The target is a disease resistance R13L4/SHOC-2-like LRR domain-containing protein from the grasses (Poaceae).

Target sequence, possibly a single domain: MVTELYNLRYLDFSHTKVKQIPASFRKLVNLQVLDLRFSYVEELPLEVTMLTNLRHLHVSAVYEFQERSLNCFSATNIPGNICRLKNLQALQTVSANKDLVSQLGNLTLMRSLAIMKVRQSYIAELWSSLTKMPNLSRLFISAYDMDEILDLKMLKPLPNLKLF

Starting nanobody, numbered sequentially rather than by an antibody scheme: QVQLQESGGGLVQAGGSLRLSCAASERTESLDAVGWFRQAPGREREFLAQILRVDDKTYYAESVKDRTTISRDNAKNTVYLEMNNLNADDTGIYFCAALGRDFDDVAPFFQYWGQGTQVTVSS

A model of the two together, with the target as the first chain:
């Protein structure tokens, strides 16, 4: 029963066949860590954006593989208002879109970010958001596909960053 | 720290088959992914196949998928690569690779690599 679990701080569904996150997750108001890595969850439901105490949101999906990228897993689609979760320190691995990129700068406590499927058309905006994350120390960025070229030459250096 | 050891390489006649083994220092079912790669002389390392921890889901490179099988034997803590109908283009060093899963790992790439085993296909 979800109401009996409202004190739950850490939930690990990694390496499971979970495909859907129940709407009752909105009741897990004290949750700080949600781990869905290597699951069948393709996109996160809006209810996850209500978990305002989340510090670590770890996702990756196994539903798609692209051998030319040499990636072991797929990025997960997230709802557009994930940036309500202002306590996030780790967000990985999510698919980029303009709505997400425009709001990422609100996540000023970020330490670790993995974002895939990035397009050149908003790379400058993405980088501007990253400059608002003074504690960012781990970053992975990949292009939308093999044909997308990301030009980083005119972008400011990020302090304390290890690129992968 | 995961250590990987390949075995089963050597000389194989064209049209023949190979079966490579990858033994891991940790239980293979605890690794997020295990894959096989190869590198021919003067060429870049090439993906062949991978098997995921979840549901033993497998993926294959298009060029070899019709003659290649990756599998895991948890009792022996070993991941296998079987490849049939070999030709000279299959000659190279075959590597086992693994992704162990840390909370802080942001990169989707294989982290641990074996030393490789030579496979030579004679005509």
């Amino acid at each position: 029963m979800v109401t009996e679990l409202y004190n739950l701080r850490y939930l690990d569904f990694s390496h499971t066949k979970v495909k859907q996150i129940p709407a009752s997750f909105r009741k897990l108001v004290n949750l700080q860590v949600l781990d869905l890595r290597f699951s069948y969850v393709e996109e996160l439901p809006l209810e996850v954006t209500m978990l305002t105490n989340l510090r670590h949101l770890h996702v990756s999906a196994v539903y798609e593989f692209q051998e030319r990228s040499l990636n072991c897993f797929s990025a997960t689609n997230i709802p557009g208002n994930i940036c309500r979760l202002k306590n996030l320190q780790a967000l990985q691995t999510v698919s980029a879109n303009k709505d997400l990129v425009s709001q990422l700068g609100n996540l000023t406590l970020m330490r670790s970010l993995a974002i895939m499927k990035v397009r050149q058309s908003y790379i400058a905006e993405l980088w501007s958001s990253l400059t608002k994350m003074p504690n960012l120390s781990r970053l992975f960025i990949s292009a939308y596909d093999m044909d997308e070229i990301l030009d980083l030459k005119m972008l400011k250096p990020l302090p304390n960053l290890k690129l992968f | 720290q995961v250590q990987l050891q390949e075995s089963g390489g050597g000389l194989v006649q064209a049209g023949g088959s190979l079966r490579l083994s990858c033994a891991a220092s940790e239980r293979t079912e605890s690794l997020d992914a295990v894959g096989w790669f190869r590198q021919a002389p003067g060429r870049e390392r090439e993906f062949l196949a991978q098997i995921l921890r979840v549901d033993d889901k497998t993926y294959y490179a298009e060029s070899v998928k019709d003659r290649t099988t990756i599998s895991r034997d948890n009792a022996k803590n070993t991941v296998y690569l079987e490849m049939n109908n070999l030709n000279a283009d299959d000659t190279g060093i075959y590597f086992c690779a693994a992704l162990g899963r840390d909370f802080d790992d942001v990169a989707p790439f294989f982290q641990y690599w074996g030393q490789g085993t030579q496979v030579t296909v004679s005509s």

All structures and changes in binding here are computed predictions, with nothing measured at the bench.

The first design puts arginine in place of Tyr59 in the binder's CDR2. The starting nanobody has no reliable placement on the target, so the tyrosine has no contacts to speak of. The modelled interaction gets stronger, and this becomes the working design. Arg59 lies against the target's Phe65, perhaps because its long side chain and flat, charged tip suit an aromatic ring.

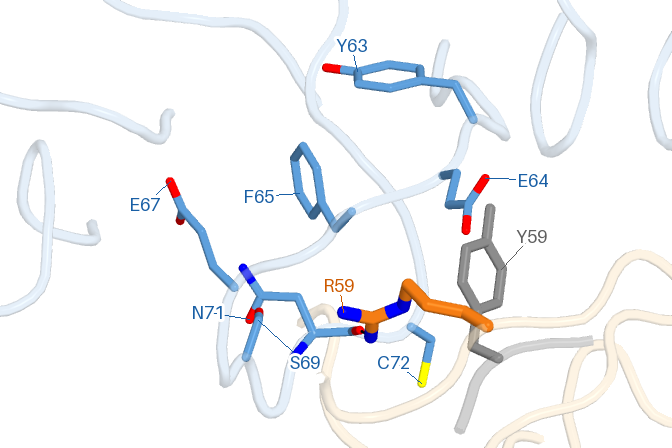
Arginine in place of Tyr59, with the old side chain gray, the new one orange, and target residues including Glu64, Phe65 and Cys72 blue. Dashes in these pictures mark polar contacts in a single prediction; the discussion ignores those that don't recur across predictions.

Next come tyrosine in place of Arg53 in CDR2 and tryptophan in place of Pro108 in CDR3. The arginine touches the target's His15, while the proline nestles among Asn71, Phe73, Met116 and Phe140 and forms a main-chain hydrogen bond with Cys72. The modelled interaction gets much weaker, and no dependable pose remains. Tryptophan may overfill the proline's niche, though either mutation could be responsible.

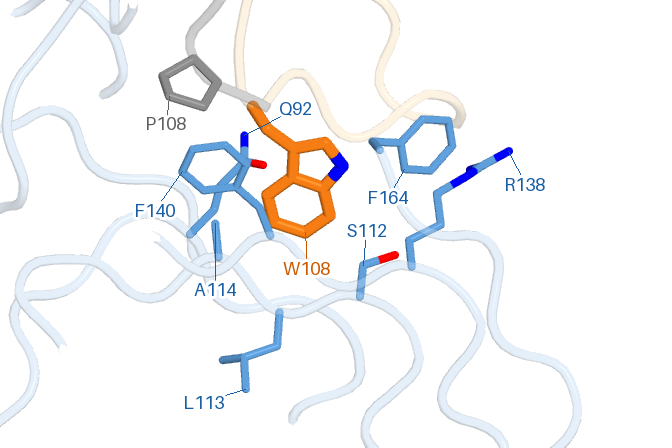
Tryptophan in place of Pro108, near target Gln92, Arg138 and Phe140.

Again from the working design, we try glycine in place of Asp55, tyrosine in place of Arg59 and leucine in place of Phe103. These positions supply, respectively, a salt bridge to the target's Lys17, contact with Phe65, and CDR3 packing against Arg37 and His58. The result is a weaker modelled interaction with no settled placement. Undoing the arginine probably contributes, but a charge pair and an aromatic ring go with it.

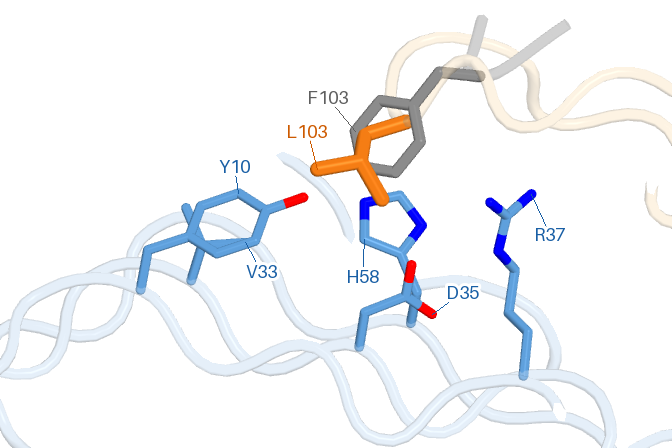
Leucine in place of Phe103, near target Val33, Arg37 and His58.

Another design has asparagine in place of Asp32 and tyrosine in place of Pro108. The aspartate, in CDR1, hydrogen-bonds to the target's His15 and touches Phe38; the proline sits by Cys72 and Phe73. Here the modelled interaction weakens and the pose becomes uncertain. Lost charge and added bulk are both plausible causes.

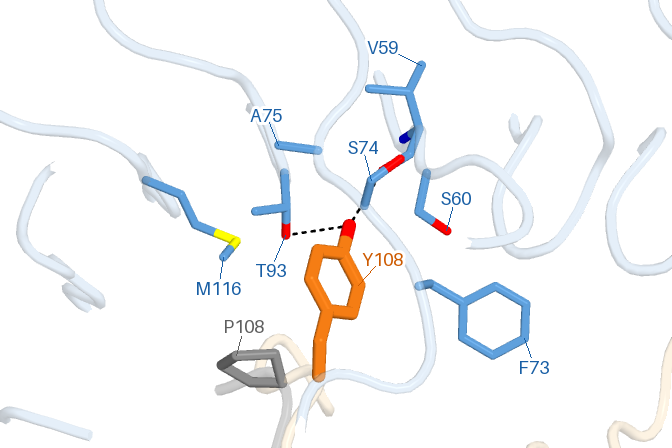
Tyrosine in place of Pro108, near target Phe73, Thr93 and Met116.

Tyrosine in place of Arg59 now comes with lysine in place of both Leu99 and Phe110 in CDR3. Arg59 rests on the target's Phe65, Leu99 on Phe38, Cys72 and Phe73, and Phe110 on Cys72. We get a weaker modelled interaction and no trustworthy pose. Charges would probably sit poorly on this nonpolar patch, although the reversion at 59 might suffice.

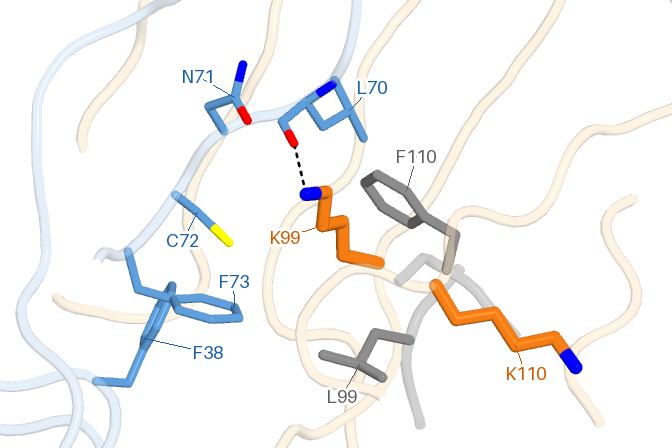
Lysines in place of Leu99 and Phe110, near target Phe38, Cys72 and Phe73.

Staying in CDR3, take glutamine in place of Arg101 and isoleucine in place of Val106. The arginine has no persistent partner, and the valine touches the target's Arg138, Phe140 and Phe164. The modelled interaction strengthens, so both mutations enter the working design. Gln101 makes no lasting contact, but Ile106 reaches Gln92, Ser112, Leu113, Ala114, Arg138, Leu139 and Phe164. Binder Asp104 also gains a salt bridge to target Arg138, and binder Arg59 a hydrogen bond to the target backbone at Glu64. A better fit at 106 is the likely explanation, though it is not tested alone.

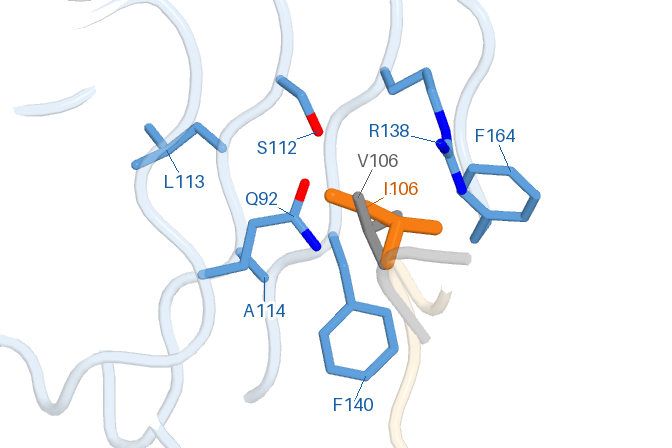
Isoleucine in place of Val106, near target Gln92, Ala114 and Arg138.

The next pair is tyrosine in place of Ile106 and glutamate in place of Pro108, whose neighboring footprints center on the target's Ala114 and Phe73. The modelled interaction is far weaker, without a credible pose. The tyrosine may be too large, or the glutamate may bring charge into largely nonpolar surroundings.

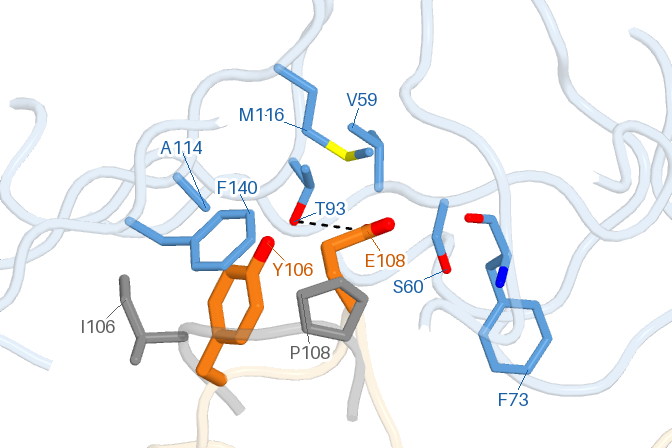
Tyrosine in place of Ile106 and glutamate in place of Pro108, near target Phe73, Ala114 and Phe140.

Proline in place of Phe109, a CDR3 residue resting on the target's Phe140, is tried alone. It weakens the modelled interaction greatly. Pro109 still touches Phe140 and adds Leu70, but binder Asp104 loses its salt bridge to target Arg138. I suspect that the position needs a broad ring, or that a second consecutive proline strains the loop.

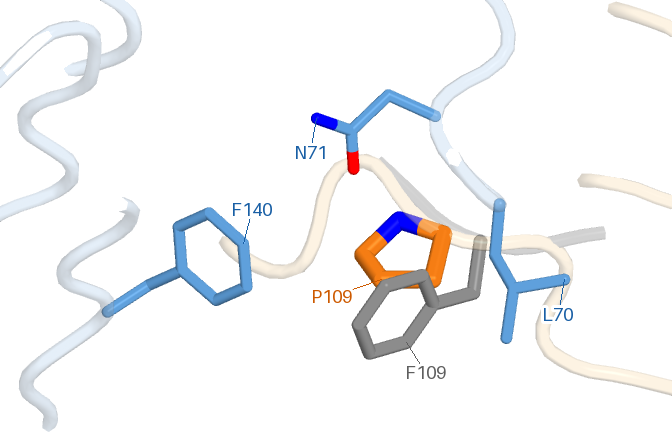
Proline in place of Phe109, near target Leu70, Asn71 and Phe140.

Then comes isoleucine in place of Pro108, the residue tucked between the target's Phe73, Met116 and Phe140. The modelled interaction gets much weaker, and the nanobody has no clear placement. Since this single mutation keeps the position nonpolar, proline's compact shape and backbone restraint probably matter, which would also fit the tryptophan, tyrosine and glutamate designs.

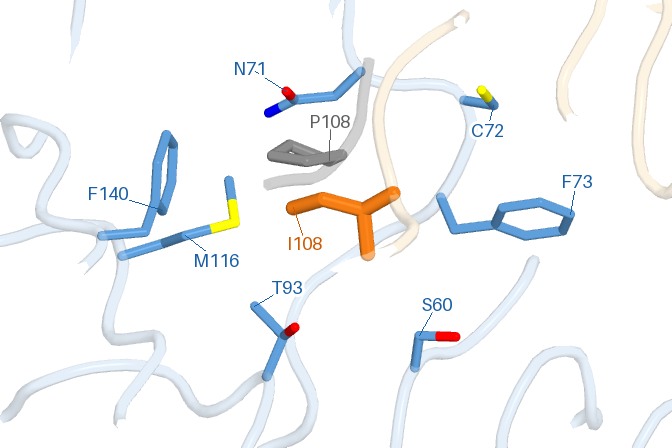
Isoleucine in place of Pro108, near target Cys72, Phe73, Met116 and Phe140.

Now consider glutamate in place of Arg59, leucine in place of Phe103 and arginine in place of Phe110. Arg59 engages the target's Glu64 backbone and Phe65, Phe103 touches Phe73 and has a backbone hydrogen bond with Arg37, and Phe110 covers Cys72. A far weaker modelled interaction follows, with no reliable pose. Glutamate cannot donate arginine's hydrogen bond and may be repelled by Glu64, but the missing rings could matter as much.

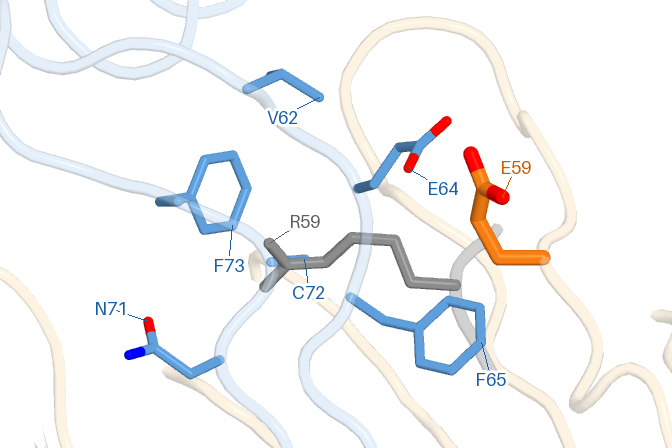
Glutamate in place of Arg59, near target Glu64, Phe65 and Cys72.

The following design has glycine in place of Asp55, valine in place of Ile106 and asparagine in place of Ala107. The aspartate pairs with the target's Lys17 and hydrogen-bonds to Tyr40, the isoleucine lies by Ala114 and Arg138, and the alanine touches Phe140. The modelled interaction weakens sharply and the pose is lost. Polar anchoring and nonpolar packing probably both suffer.

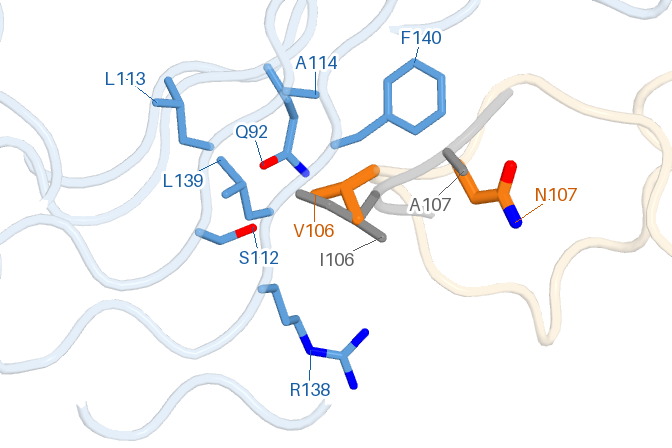
Valine in place of Ile106 and asparagine in place of Ala107, near target Ala114, Arg138 and Phe140.

We turn to lysine in place of Arg53, leucine in place of Lys57 and tryptophan in place of Phe109. Arg53 hydrogen-bonds to the target's His15, Lys57 touches Val62, and Phe109 meets Phe140. This time the modelled interaction is stronger, and the working design takes all three. Lys53 stays against His15 without the hydrogen bond, Leu57 gives Val62 a nonpolar partner, and Trp109 keeps Phe140 while hydrogen-bonding to Asn71. The indole's combination of a broad face and an NH donor may help, though the credit cannot be divided.

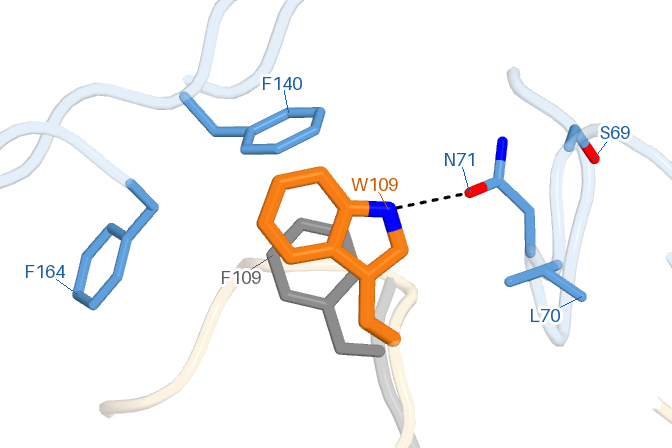
Tryptophan in place of Phe109, near target Asn71 and Phe140.

On that background come tryptophan in place of Leu52, valine in place of Leu57 and proline in place of Ile106. Both CDR2 leucines touch the target's Val62, and the isoleucine spans Gln92 to Phe140. The modelled interaction becomes much weaker, leaving no convincing placement. Every replacement is hydrophobic, so side-chain fit or loop shape is the likelier problem.

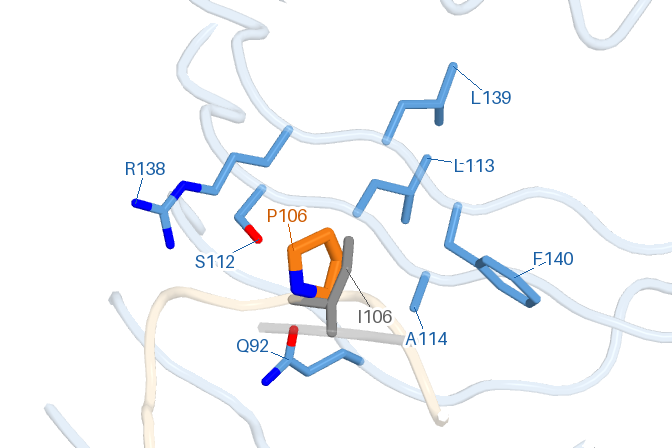
Proline in place of Ile106, near target Gln92, Ala114 and Arg138.

Next are threonine in place of Phe103, which lies against the target's Arg37 and His58, and arginine in place of Ile106, which lies by Ala114, Arg138 and Phe140. Together they make the modelled interaction far weaker. Thr103 keeps only Arg37. Arg106 hydrogen-bonds to Gln92, but sheds much of the isoleucine's packing and approaches the positive Arg37. Repulsion and lost surface probably outweigh the new bond.

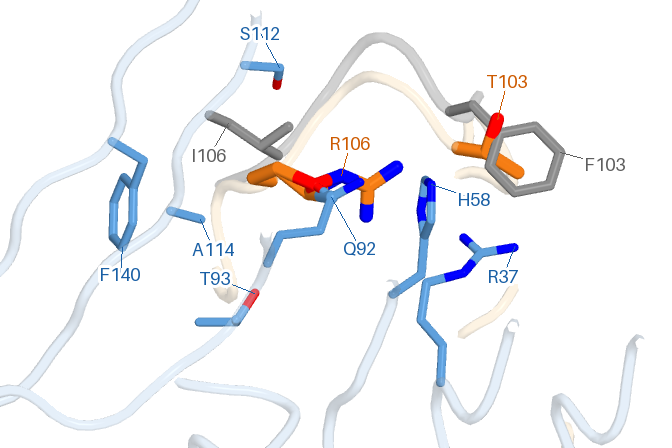
Arginine in place of Ile106 and threonine in place of Phe103, near target Arg37, His58 and Gln92.

Glycine in place of Asp32 stands alone in the next design. At this stage the aspartate hydrogen-bonds to the target's His15, forms a salt bridge with Arg37 and touches Phe38. The modelled interaction weakens markedly. Gly32 only grazes His15 and Phe38, suggesting that the carboxylate is an important anchor, although glycine may also loosen CDR1.

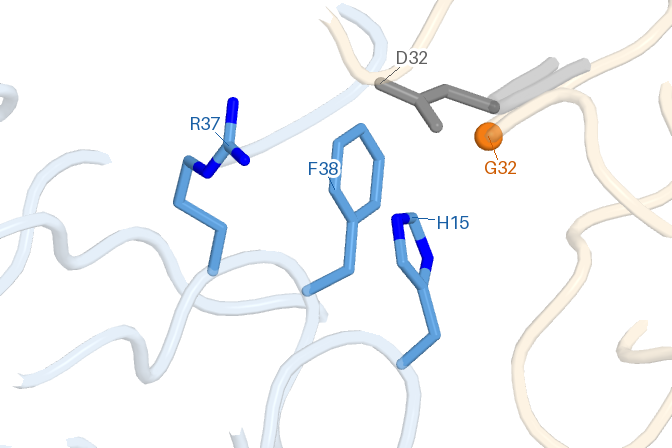
Glycine in place of Asp32, near target His15, Arg37 and Phe38.

Then we have aspartate in place of Ser30, a CDR1 residue with no regular target contact, and tyrosine in place of Ala107, which touches the target's Phe140. The modelled interaction grows stronger, and both join the working design. Asp30 remains without a partner, while Tyr107 offers Phe140 a ring. Binder Phe103 also trades target Arg37 for Val33 and a backbone hydrogen bond with His58. Aromatic packing and a reseated CDR3 are plausible reasons, but the aspartate may contribute.

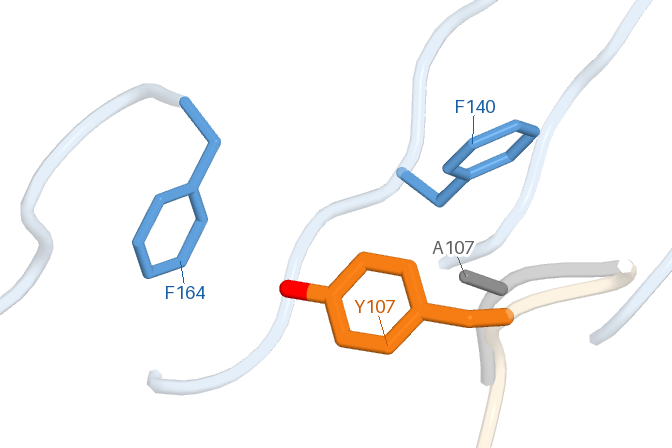
Tyrosine in place of Ala107, near target Phe140 and Phe164.

Lysine in place of Gly100 alters a CDR3 position with no sustained target contact. The modelled interaction gets stronger, and the lysine is carried into the working design. It makes no steady contact either, so direct interactions don't explain the gain. It may reshape or stiffen the loop: binder Gln101 now touches target Phe73, and binder Asp102 gains a backbone hydrogen bond with target Arg37.

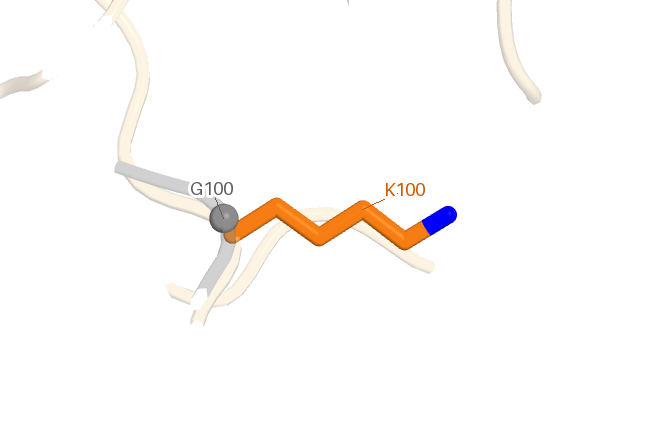
Lysine in place of Gly100, with no target residue close enough to draw.

Another combination is phenylalanine in place of Leu52, threonine in place of Tyr107 and leucine in place of Phe110. The old residues touch the target's Val62, Phe140 and Cys72, respectively. The modelled interaction comes out much weaker. Phe52 keeps Val62 and reaches Cys72, and Leu110 keeps Cys72, but Thr107 leaves Phe140 and merely brushes Phe73. Binder Asp55 and Arg59 also lose hydrogen bonds to target Tyr40 and Cys72. Lost packing at 107 or crowding at 52 could be responsible.

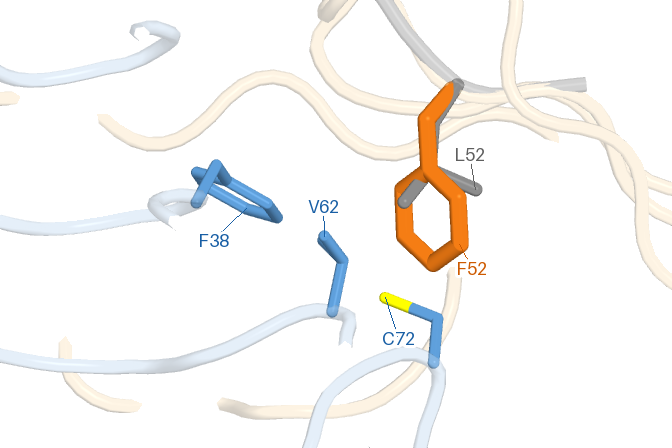
Phenylalanine in place of Leu52, near target Phe38, Val62 and Cys72.

The best design overall is the one that adds Lys100, retaining Asp30, Lys53, Leu57, Arg59, Gln101, Ile106, Tyr107 and Trp109. Its modelled interaction is far stronger than the starting nanobody's, and its interface is predicted with confidence.

Final sequence: QVQLQESGGGLVQAGGSLRLSCAASERTEDLDAVGWFRQAPGREREFLAQILKVDDLTRYAESVKDRTTISRDNAKNTVYLEMNNLNADDTGIYFCAALKQDFDDIYPWFQYWGQGTQVTVSS

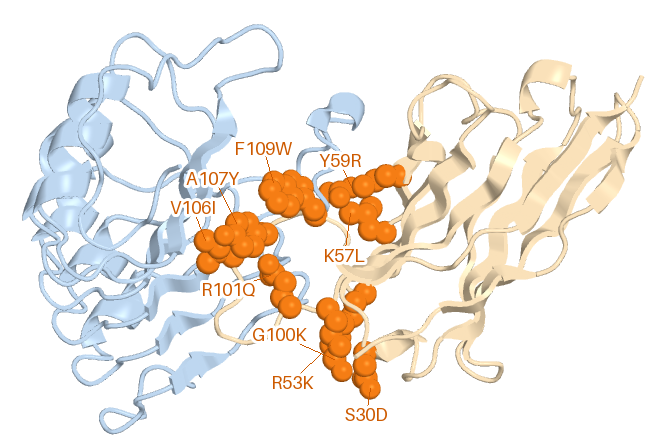
The final complex, with the target pale blue, the binder pale orange and the mutated side chains as orange spheres.

For this target, the predictions favor a CDR3 that covers the surface around the target's Cys72, Phe73 and Phe140 with well-fitted, mostly nonpolar side chains. Pro108 is central, and large rings are favored at 107 and 109, with Trp109 also bonding to target Asn71. Alongside them, the favored designs have isoleucine at 106, phenylalanine at 103 against target Val33 and His58, and Leu99 and Phe110 over Cys72. Lysine at 100 seems to help indirectly.

In the other loops, the predictions favor aspartate at 32 for target His15, aspartate at 55 for Lys17 and Tyr40, leucines at 52 and 57 around Val62, and arginine at 59 to lie on Phe65 and bond to the nearby backbone. They argue most directly against replacing Pro108, putting proline at 109 or stripping the side chain from 32. With less certainty, because these mutations come in combination, they also disfavor charge at 99, 106 or 110, smaller residues at 103, and losing Asp55 or Arg59.